Mutating a minibinder against amylo-alpha-1,6-glucosidase

The surface this binder covers on amylo-alpha-1,6-glucosidase from Gammaproteobacteria is a patch of strands and loops, with a mix of aromatic, polar and charged side chains. The 94-residue binder meets it mainly with its second and third helices.

Target sequence: MSENRQHRLEIYEPYDYDGRNPLAVTGKGLIRGANGAFYYLLESEDGPFRIGDQEIRQLLVLPRYASDPPSTMQENSCTVNIELVRSDVTLQPGVVFSYNDVEHWGVGKITLA

Starting binder: SAEISREELLEYRDKLIELWAEGDPRKLARFVKRVLVELEHYFYSNVDDPKEKAEVEAYFDKYLDEIERKIPNITREEVGKLLIVALTIIKGLL

Computed backbone of the complex, before any changes:
């Protein structure tokens, strides 16, 4: 059984984003923010994404709507807020991440590949 | 259920004030949006009654829908009103 799932992350915001869309990502598992919410930790499949002058290897996504449980991001399609994980940080599922390690970036839709 | 510590609330408040002083309405609006999404998740998970959950969702989604629609061309005046909403909620939690 595969423990990691493949997803496509379609970017809706920023509206002026001109990079690859959708992004091909692998779901690594759920991770908690310091606020206690569960985010879904994603990694780039084909090397880092270039976003501005940053090279981003990991993203975090959170359901845009509170009525969507975290499992919706893993098992279905879900509108999500997107955080960029700083390039000098690597996160693991099951830890609590610090908001100093991430930057709010955009909105998108995660679907199973 | 979701938790927000006093330290996290103070950090949100301080960053909101900092971004207001910077004077970039889009940058501030994006952070206001993040704060409101996280507050929505907090309040939604901390009420049990389905009617209260729906009221939380309606309250926050009104502001979030507005921010998302306006961000491409949001003015300082417009984001200032949304900033006040976020700061007011944070103050009530402190």
């Amino acid at each position: 059984m595969s423990e990691n799932r493949q997803h496509r992350l379609e970017i809706y915001e920023p509206y002026d984003y001109d990079g690859r869309n959708p992004l091909a990502v692998t779901g690594k598992g759920l991770i908690r923010g310091a606020n206690g919410a569960f985010y879904y930790l994603l990694e780039s499949e084909d090397g880092p994404f270039r976003i501005g002058d940053q090279e981003i290897r990991q993203l975090l996504v959170l359901p845009r709507y509170a009525s969507d449980p975290p499992s919706t991001m893993q098992e279905n399609s879900c509108t999500v807020n997107i955080e960029l994980v700083r390039s000098d940080v690597t996160l693991q599922p099951g830890v609590v991440f610090s908001y100093n390690d991430v930057e709010h970036w955009g909105v998108g839709k995660i679907t199973l590949a | 259920s979701a938790e927000i510590s006093r330290e996290e609330l103070l950090e949100y408040r301080d960053k909101l004030i900092e971004l207001w002083a910077e004077g970039d309405p889009r940058k501030l609006a994006r952070f206001v949006k993040r704060v409101l999404v996280e507050l929505e998740h907090y309040f939604y998970s901390n009420v049990d009654d389905p009617k209260e959950k729906a009221e939380v969702e309606a309250y926050f989604d009104k502001y979030l829908d507005e921010i998302e629609r306006k961000i491409p061309n949001i003015t300082r005046e417009e984001v200032g009103k949304l900033l006040i909403v976020a700061l007011t909620i944070i103050k009530g939690l402190l």

Every structure and binding change described here is a computational prediction rather than an observation. Each mutant is made from, and compared with, the best design so far, called the parent. Mutations are always in the binder.

Mutant 1. Q: Does Arg26→Met + Leu64→Asp help or hurt predicted binding? A: Neither, so the parent stays. On helix 3, Asp64 forms a salt bridge with target Arg64 where leucine rests against it, while position 26 loses a faint contact with target Tyr15. Binder Lys33 loses its salt bridge to target Glu13, and binder Arg30 gains a hydrogen bond to the backbone of target Trp105. Gains and losses may cancel.

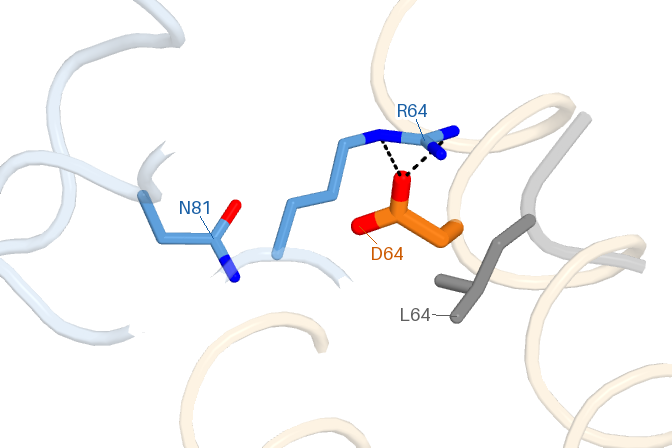
Leu64→Asp, with the old side chain in gray, the new one in orange, and target Arg64 and Asn81 in blue. Each close-up shows one of several predicted models, with close polar atoms joined by dashes; the text goes by what most predictions agree on, which may be fewer bonds.

Mutant 2. Q: Tighter or looser binding after Arg34→Ser? A: Tighter, by prediction, and this mutant becomes the parent. On helix 2, arginine lies against target Glu83, Tyr99 and His104 and pairs with the charge of Glu83. Serine keeps the His104 contact and hydrogen-bonds to both Glu83 and His104. A compact hydroxyl seems to suit this polar spot better than a long, flexible cation.

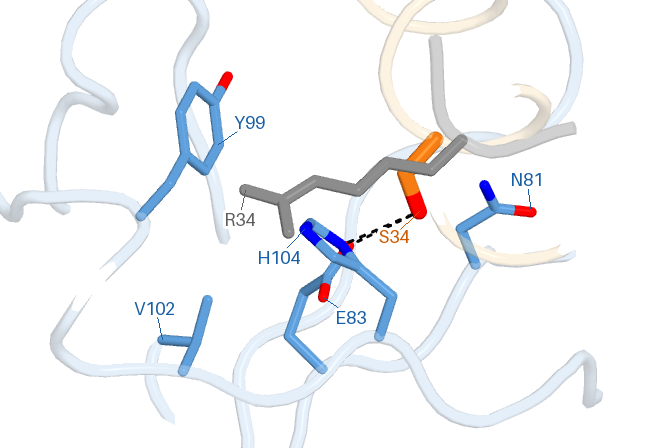
Arg34→Ser beside target Asn81, Glu83, Tyr99 and His104.

Mutant 3. Q: Does Glu38→Val leave the binder binding better or worse than the parent? A: Better, as modelled, and Val38 is carried forward. The helix 2 glutamate hydrogen-bonds to target Asn35, Tyr39 and Tyr99, but sits near the like charge of target Glu83. Valine gives up those bonds and packs against Asn35, which binder Glu8 and Tyr12 now also contact. Both reduced repulsion and the closer fit around that asparagine may contribute.

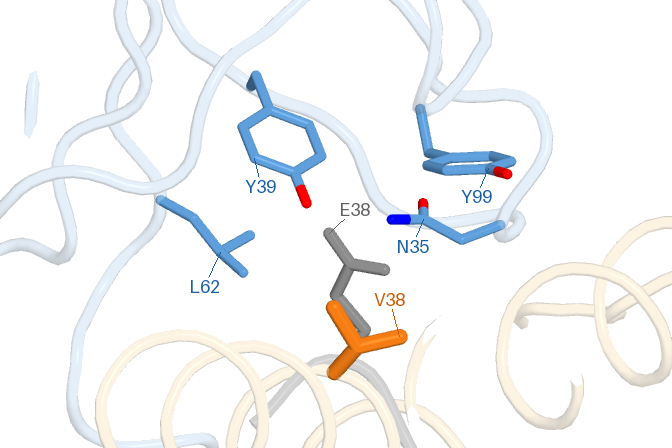
Glu38→Val with target Asn35, Tyr39, Leu62 and Tyr99.

Mutant 4. Q: If Asp61→Asn goes into the binder, is the complex more or less stable? A: About equally stable in the prediction, and the parent is unchanged. On helix 3, the salt bridge to target Arg64 becomes a hydrogen bond, and contact with target Tyr65 remains. Binder Arg26 also gains a salt bridge to target Asp16. A neutral polar group appears adequate at position 61.

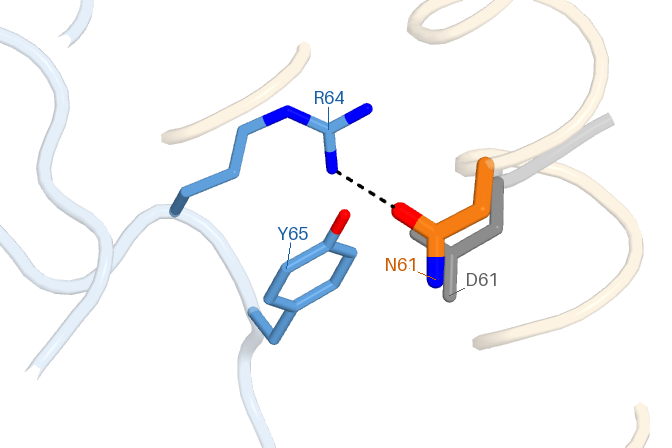
Asp61→Asn beside target Arg64 and Tyr65.

Mutant 5. Q: Does Ser34→Ala help or hurt? A: It hurts predicted binding, so Ser34 stays. Alanine still touches target His104 but cannot make serine's hydrogen bonds to target Asn81, Glu83 and His104. Binder Glu8 and Tyr12 also let go of target Asn35. This suggests that serine's value lies in its hydroxyl, beyond simply being small.

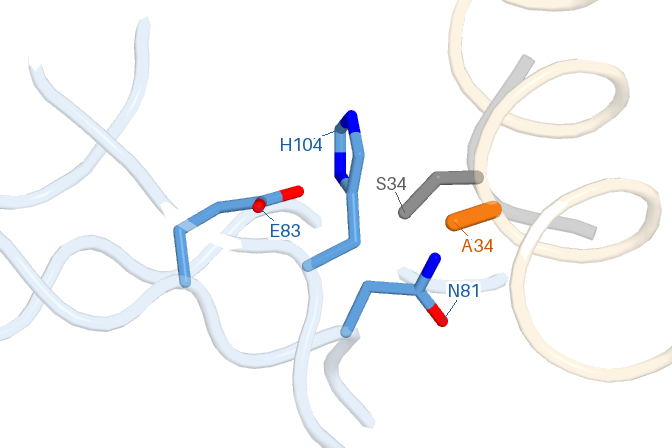
Ser34→Ala with target Asn81, Glu83 and His104.

Mutant 6. Q: Tighter or looser binding after Val38→Gln? A: Looser, as computed, and the parent keeps valine. Glutamine recovers the hydrogen bonds to target Asn35, Tyr39 and Tyr99 without glutamate's charge, but valine's packing against Asn35 goes, as do the contacts of binder Glu8 and Tyr12 with that residue. Valine's advantage therefore probably involves nonpolar fit and cannot be put down to charge alone.

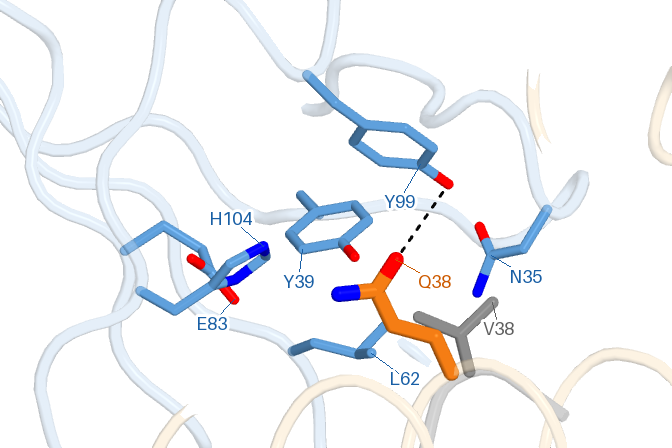
Val38→Gln among target Asn35, Tyr39, Glu83 and Tyr99.

Mutant 7. Q: Does Glu40→Val + Glu57→Arg leave binding better or worse than the parent's? A: Far worse, by prediction, and neither is kept. In the parent, Glu40 on helix 2 rests on target Ala66, and Glu57 on helix 3 hydrogen-bonds to target Ser67. The mutant cannot be placed reliably on the target, so its contacts are unknown, and the blame cannot be assigned to either mutation alone.

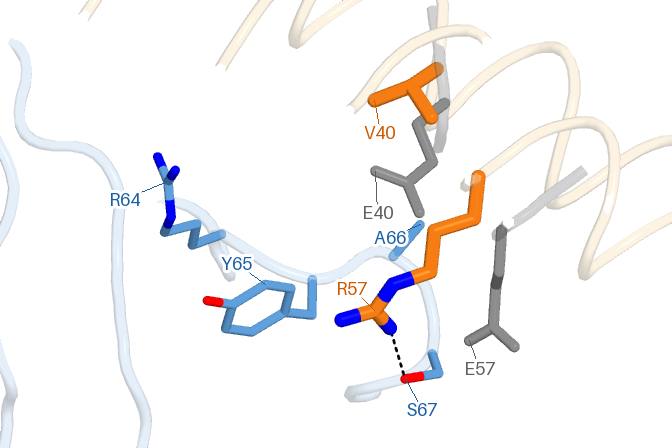
Glu40→Val + Glu57→Arg with target Arg64, Tyr65, Ala66 and Ser67.

Mutant 8. Q: With Ile4→Thr in the binder, is the complex more or less stable? A: Less stable in the model, so Ile4 remains. In the loop before helix 1, isoleucine leans on target Asn35, which threonine only grazes. The smaller, more polar side chain probably covers this target loop less well.

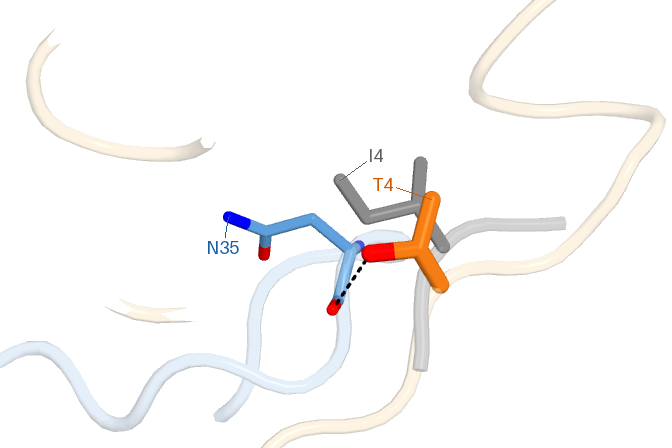
Ile4→Thr beside target Asn35.

Mutant 9. Q: Does Tyr12→Leu + Tyr44→Val help or hurt? A: It hurts predicted binding badly, and both tyrosines stay. On helix 1, Leu12 still touches target Asn35 and Tyr99 but lacks tyrosine's hydrogen bond to Asn35. On helix 2, Val44 reaches target Ala66 but no longer Ser67. Hydrogen bonds from binder Ser34 to target His104 and binder Glu57 to target Ser67 also disappear. Either mutation, or both, could be responsible.

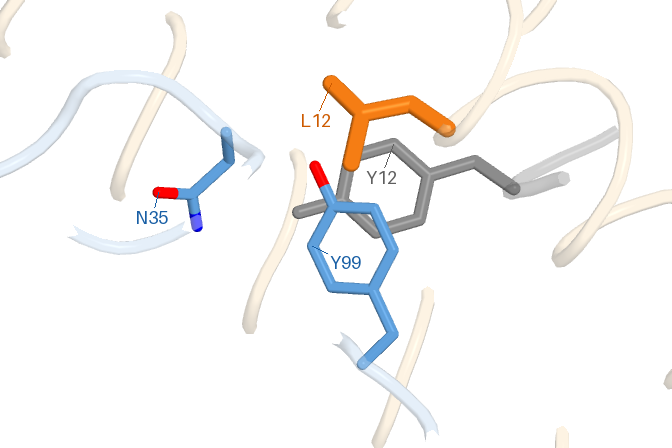
Tyr12→Leu with target Asn35 and Tyr99.

Mutant 10. Q: Tighter or looser binding after Asp61→Ala? A: Much looser, as modelled, so the mutation is dropped. Aspartate pairs with target Arg64 and lies against target Tyr65, whereas alanine makes no lasting contact. Contacts around target Ala34 and Asn35 also rearrange. Since asparagine is tolerated, position 61 seems to need a polar group that reaches the arginine, charged or not.

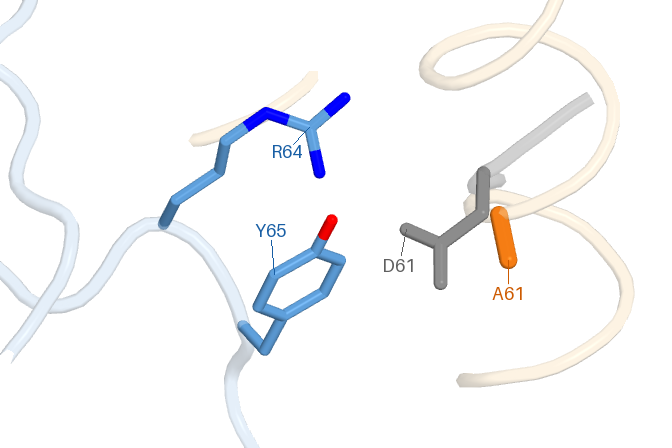
Asp61→Ala beside target Arg64 and Tyr65.

Mutant 11. Q: Does Ala2→Met make for better or worse binding than the parent's? A: Better, by prediction, giving a new parent. Alanine in the binder's opening loop has no consistent target contact, while methionine settles against target Gly36 and Ala37. Its long nonpolar side chain plausibly covers a stretch of strand that these small residues leave accessible.

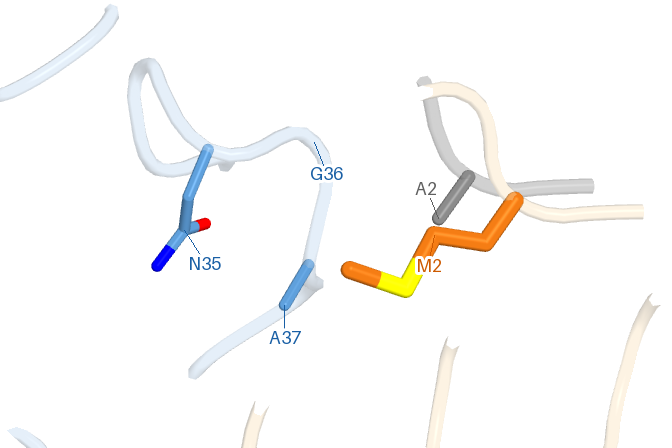
Ala2→Met with target Asn35, Gly36 and Ala37.

Mutant 12. Q: If Glu8→Arg goes into the binder, is the complex more or less stable? A: Far less stable, as computed, so Glu8 stays. Both side chains touch target Ala34 and Asn35 from helix 1, and the only contact lost is between binder Arg30 and target His104. The charge reversal may matter, but the contacts do not explain so large a drop.

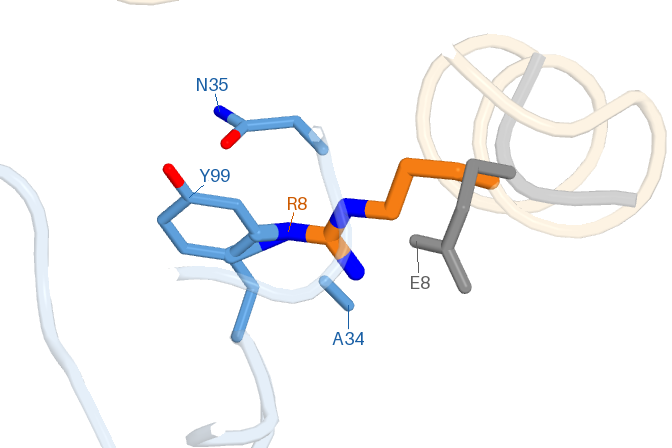
Glu8→Arg with target Ala34, Asn35 and Tyr99.

Mutant 13. Q: Does Glu3→Asn help or hurt predicted binding? A: Neither, and the parent stands. Either residue in this binder loop only brushes target Asn35 and Gly36, which may be why the choice matters little. Elsewhere, binder Ile4 gains contact with target Asn35 and binder Arg30 loses it with target His104.

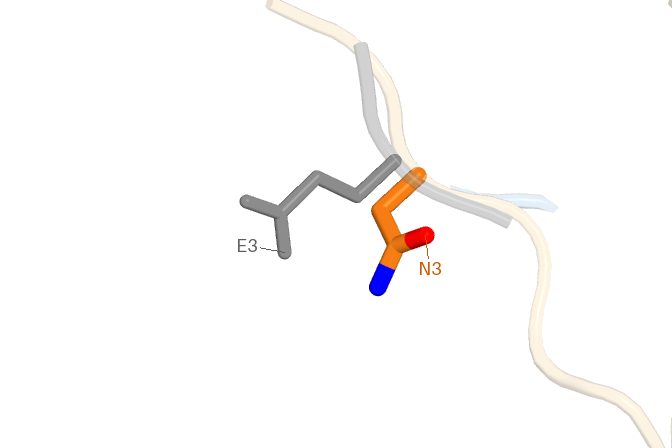
Glu3→Asn, with no target residue near enough to be drawn.

Mutant 14. Q: Tighter or looser binding after Glu68→Lys? A: Much looser in the prediction, so Glu68 is retained. The helix 3 glutamate forms a salt bridge with target Arg64 and touches target Val107. Lysine loses both and only skims target Glu13 and Tyr15. A positive charge is probably unwelcome beside the arginine.

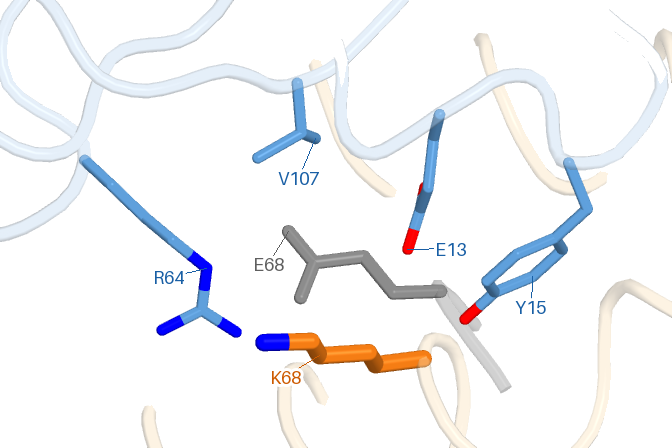
Glu68→Lys among target Glu13, Tyr15, Arg64 and Val107.

Mutant 15. Q: Does Tyr44→Asn leave the binder binding better or worse than the parent? A: Far worse, as modelled, and Tyr44 stays. Tyrosine spans target Ala66 and Ser67, but asparagine touches only Ala66, and binder Glu57 loses its hydrogen bond to Ser67. The same losses accompany valine in mutant 9, suggesting that the large ring helps seat the binder on this loop.

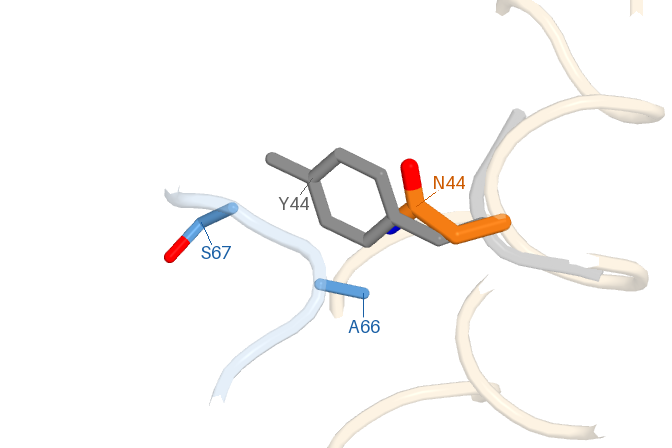
Tyr44→Asn beside target Ala66 and Ser67.

Mutant 16. Q: With Lys33→His + Asp61→Asn in the binder, is the complex more or less stable? A: More stable, by prediction, and both enter the parent. On helix 2, position 33 trades a salt bridge with target Glu13 for a hydrogen bond to target Asn81. Asn61 swaps its salt bridge with target Arg64 for a hydrogen bond and still touches target Tyr65, while binder Val37 gains contact with that arginine. Asp61→Asn alone changes little in mutant 4, which points toward His33, though histidine is never tested separately.

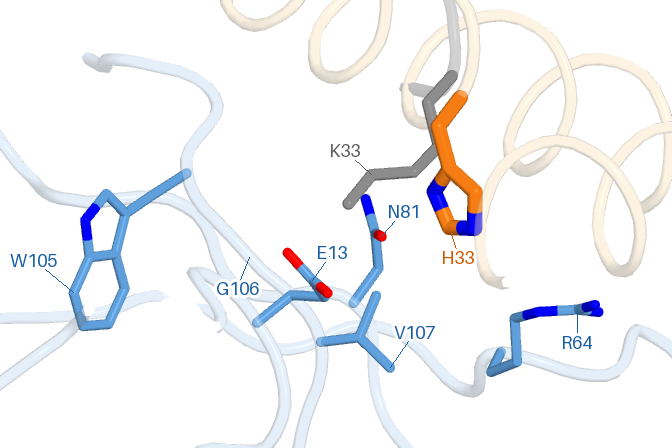
Lys33→His with target Glu13, Arg64, Asn81 and Trp105.

Mutant 17. Q: Does Val37→Trp help or hurt? A: It greatly hurts predicted binding, so Val37 remains. From helix 2, valine touches target Arg64 and Asn81. Tryptophan adds target Leu62, Pro63, Val80 and Val107, with a hydrogen bond to the Pro63 backbone, but binder His33 loses its bond to target Asn81. The bulky ring may crowd the site, so more contact need not mean a better fit.

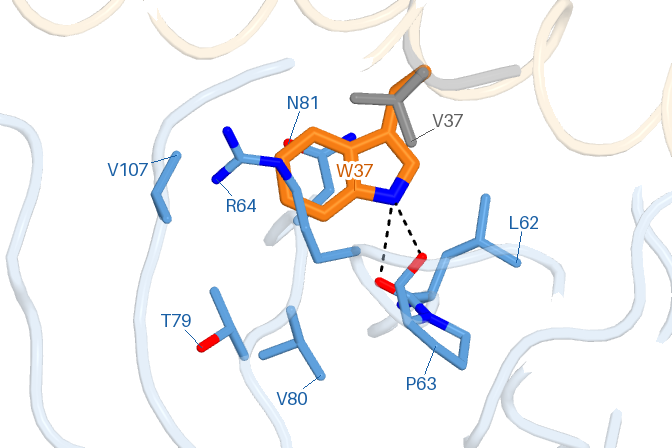
Val37→Trp among target Leu62, Pro63, Arg64, Val80, Asn81 and Val107.

Mutant 18. Q: Tighter or looser binding after Arg26→Leu? A: Neither, really, as computed, and the parent keeps Arg26. The helix 2 arginine lies against target Tyr15 and pairs with target Asp16, whereas leucine hardly reaches Tyr15. Target Glu13 gains a salt bridge with binder Arg30 and contact with binder Ile71, which may compensate.

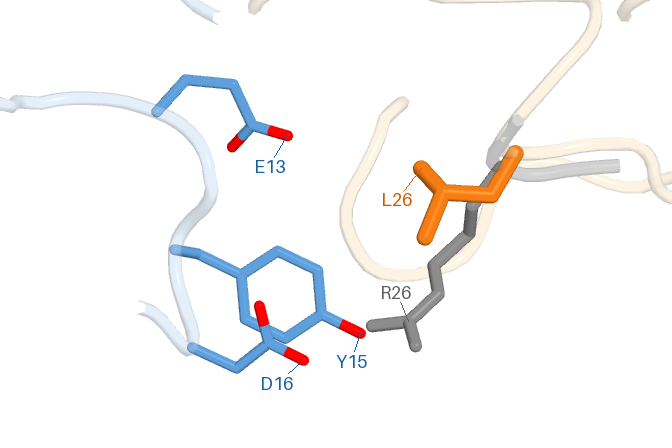
Arg26→Leu with target Glu13, Tyr15 and Asp16.

The best design overall is mutant 16, which carries Ala2→Met + Lys33→His + Arg34→Ser + Glu38→Val + Asp61→Asn. It is predicted to bind far better than the starting binder, and its interface is modelled with confidence.

Final binder: SMEISREELLEYRDKLIELWAEGDPRKLARFVHSVLVVLEHYFYSNVDDPKEKAEVEAYFNKYLDEIERKIPNITREEVGKLLIVALTIIKGLL

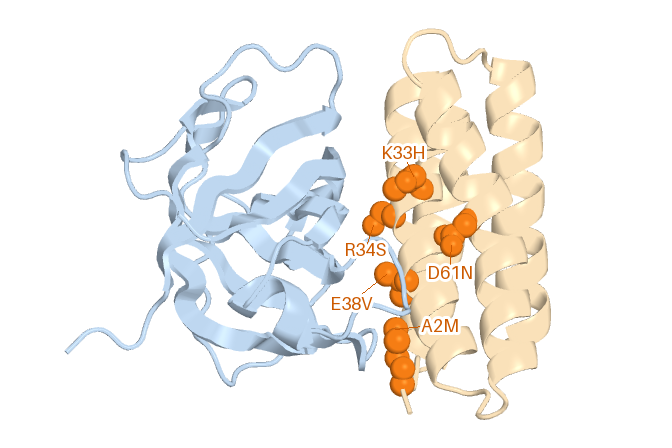
The whole final complex, with the target in pale blue, the binder in pale orange and the side chains that differ from the start as orange spheres.

What does this target want from a binder? On helix 2, the predictions favor a small hydroxyl at position 34 for target Glu83 and His104, compact nonpolar side chains at 37 and 38, and tyrosine at 44 across target Ala66 and Ser67. Binder His33, facing target Asn81, is favored in company with Asn61. On helix 3, they favor polar partners for target Arg64: aspartate or asparagine at 61 and glutamate at 68. Along the target's stretch from Ala34 to Ala37, they favor nonpolar bulk at binder positions 2 and 4, with Glu8 retained.

Binder positions 3 and 26 appear tolerant. The predictions argue against turning Glu8 or Glu68 positive, stripping the polar group from 34 or 61, shrinking Tyr44, or placing a bulky ring at 37 or a long polar side chain at 38.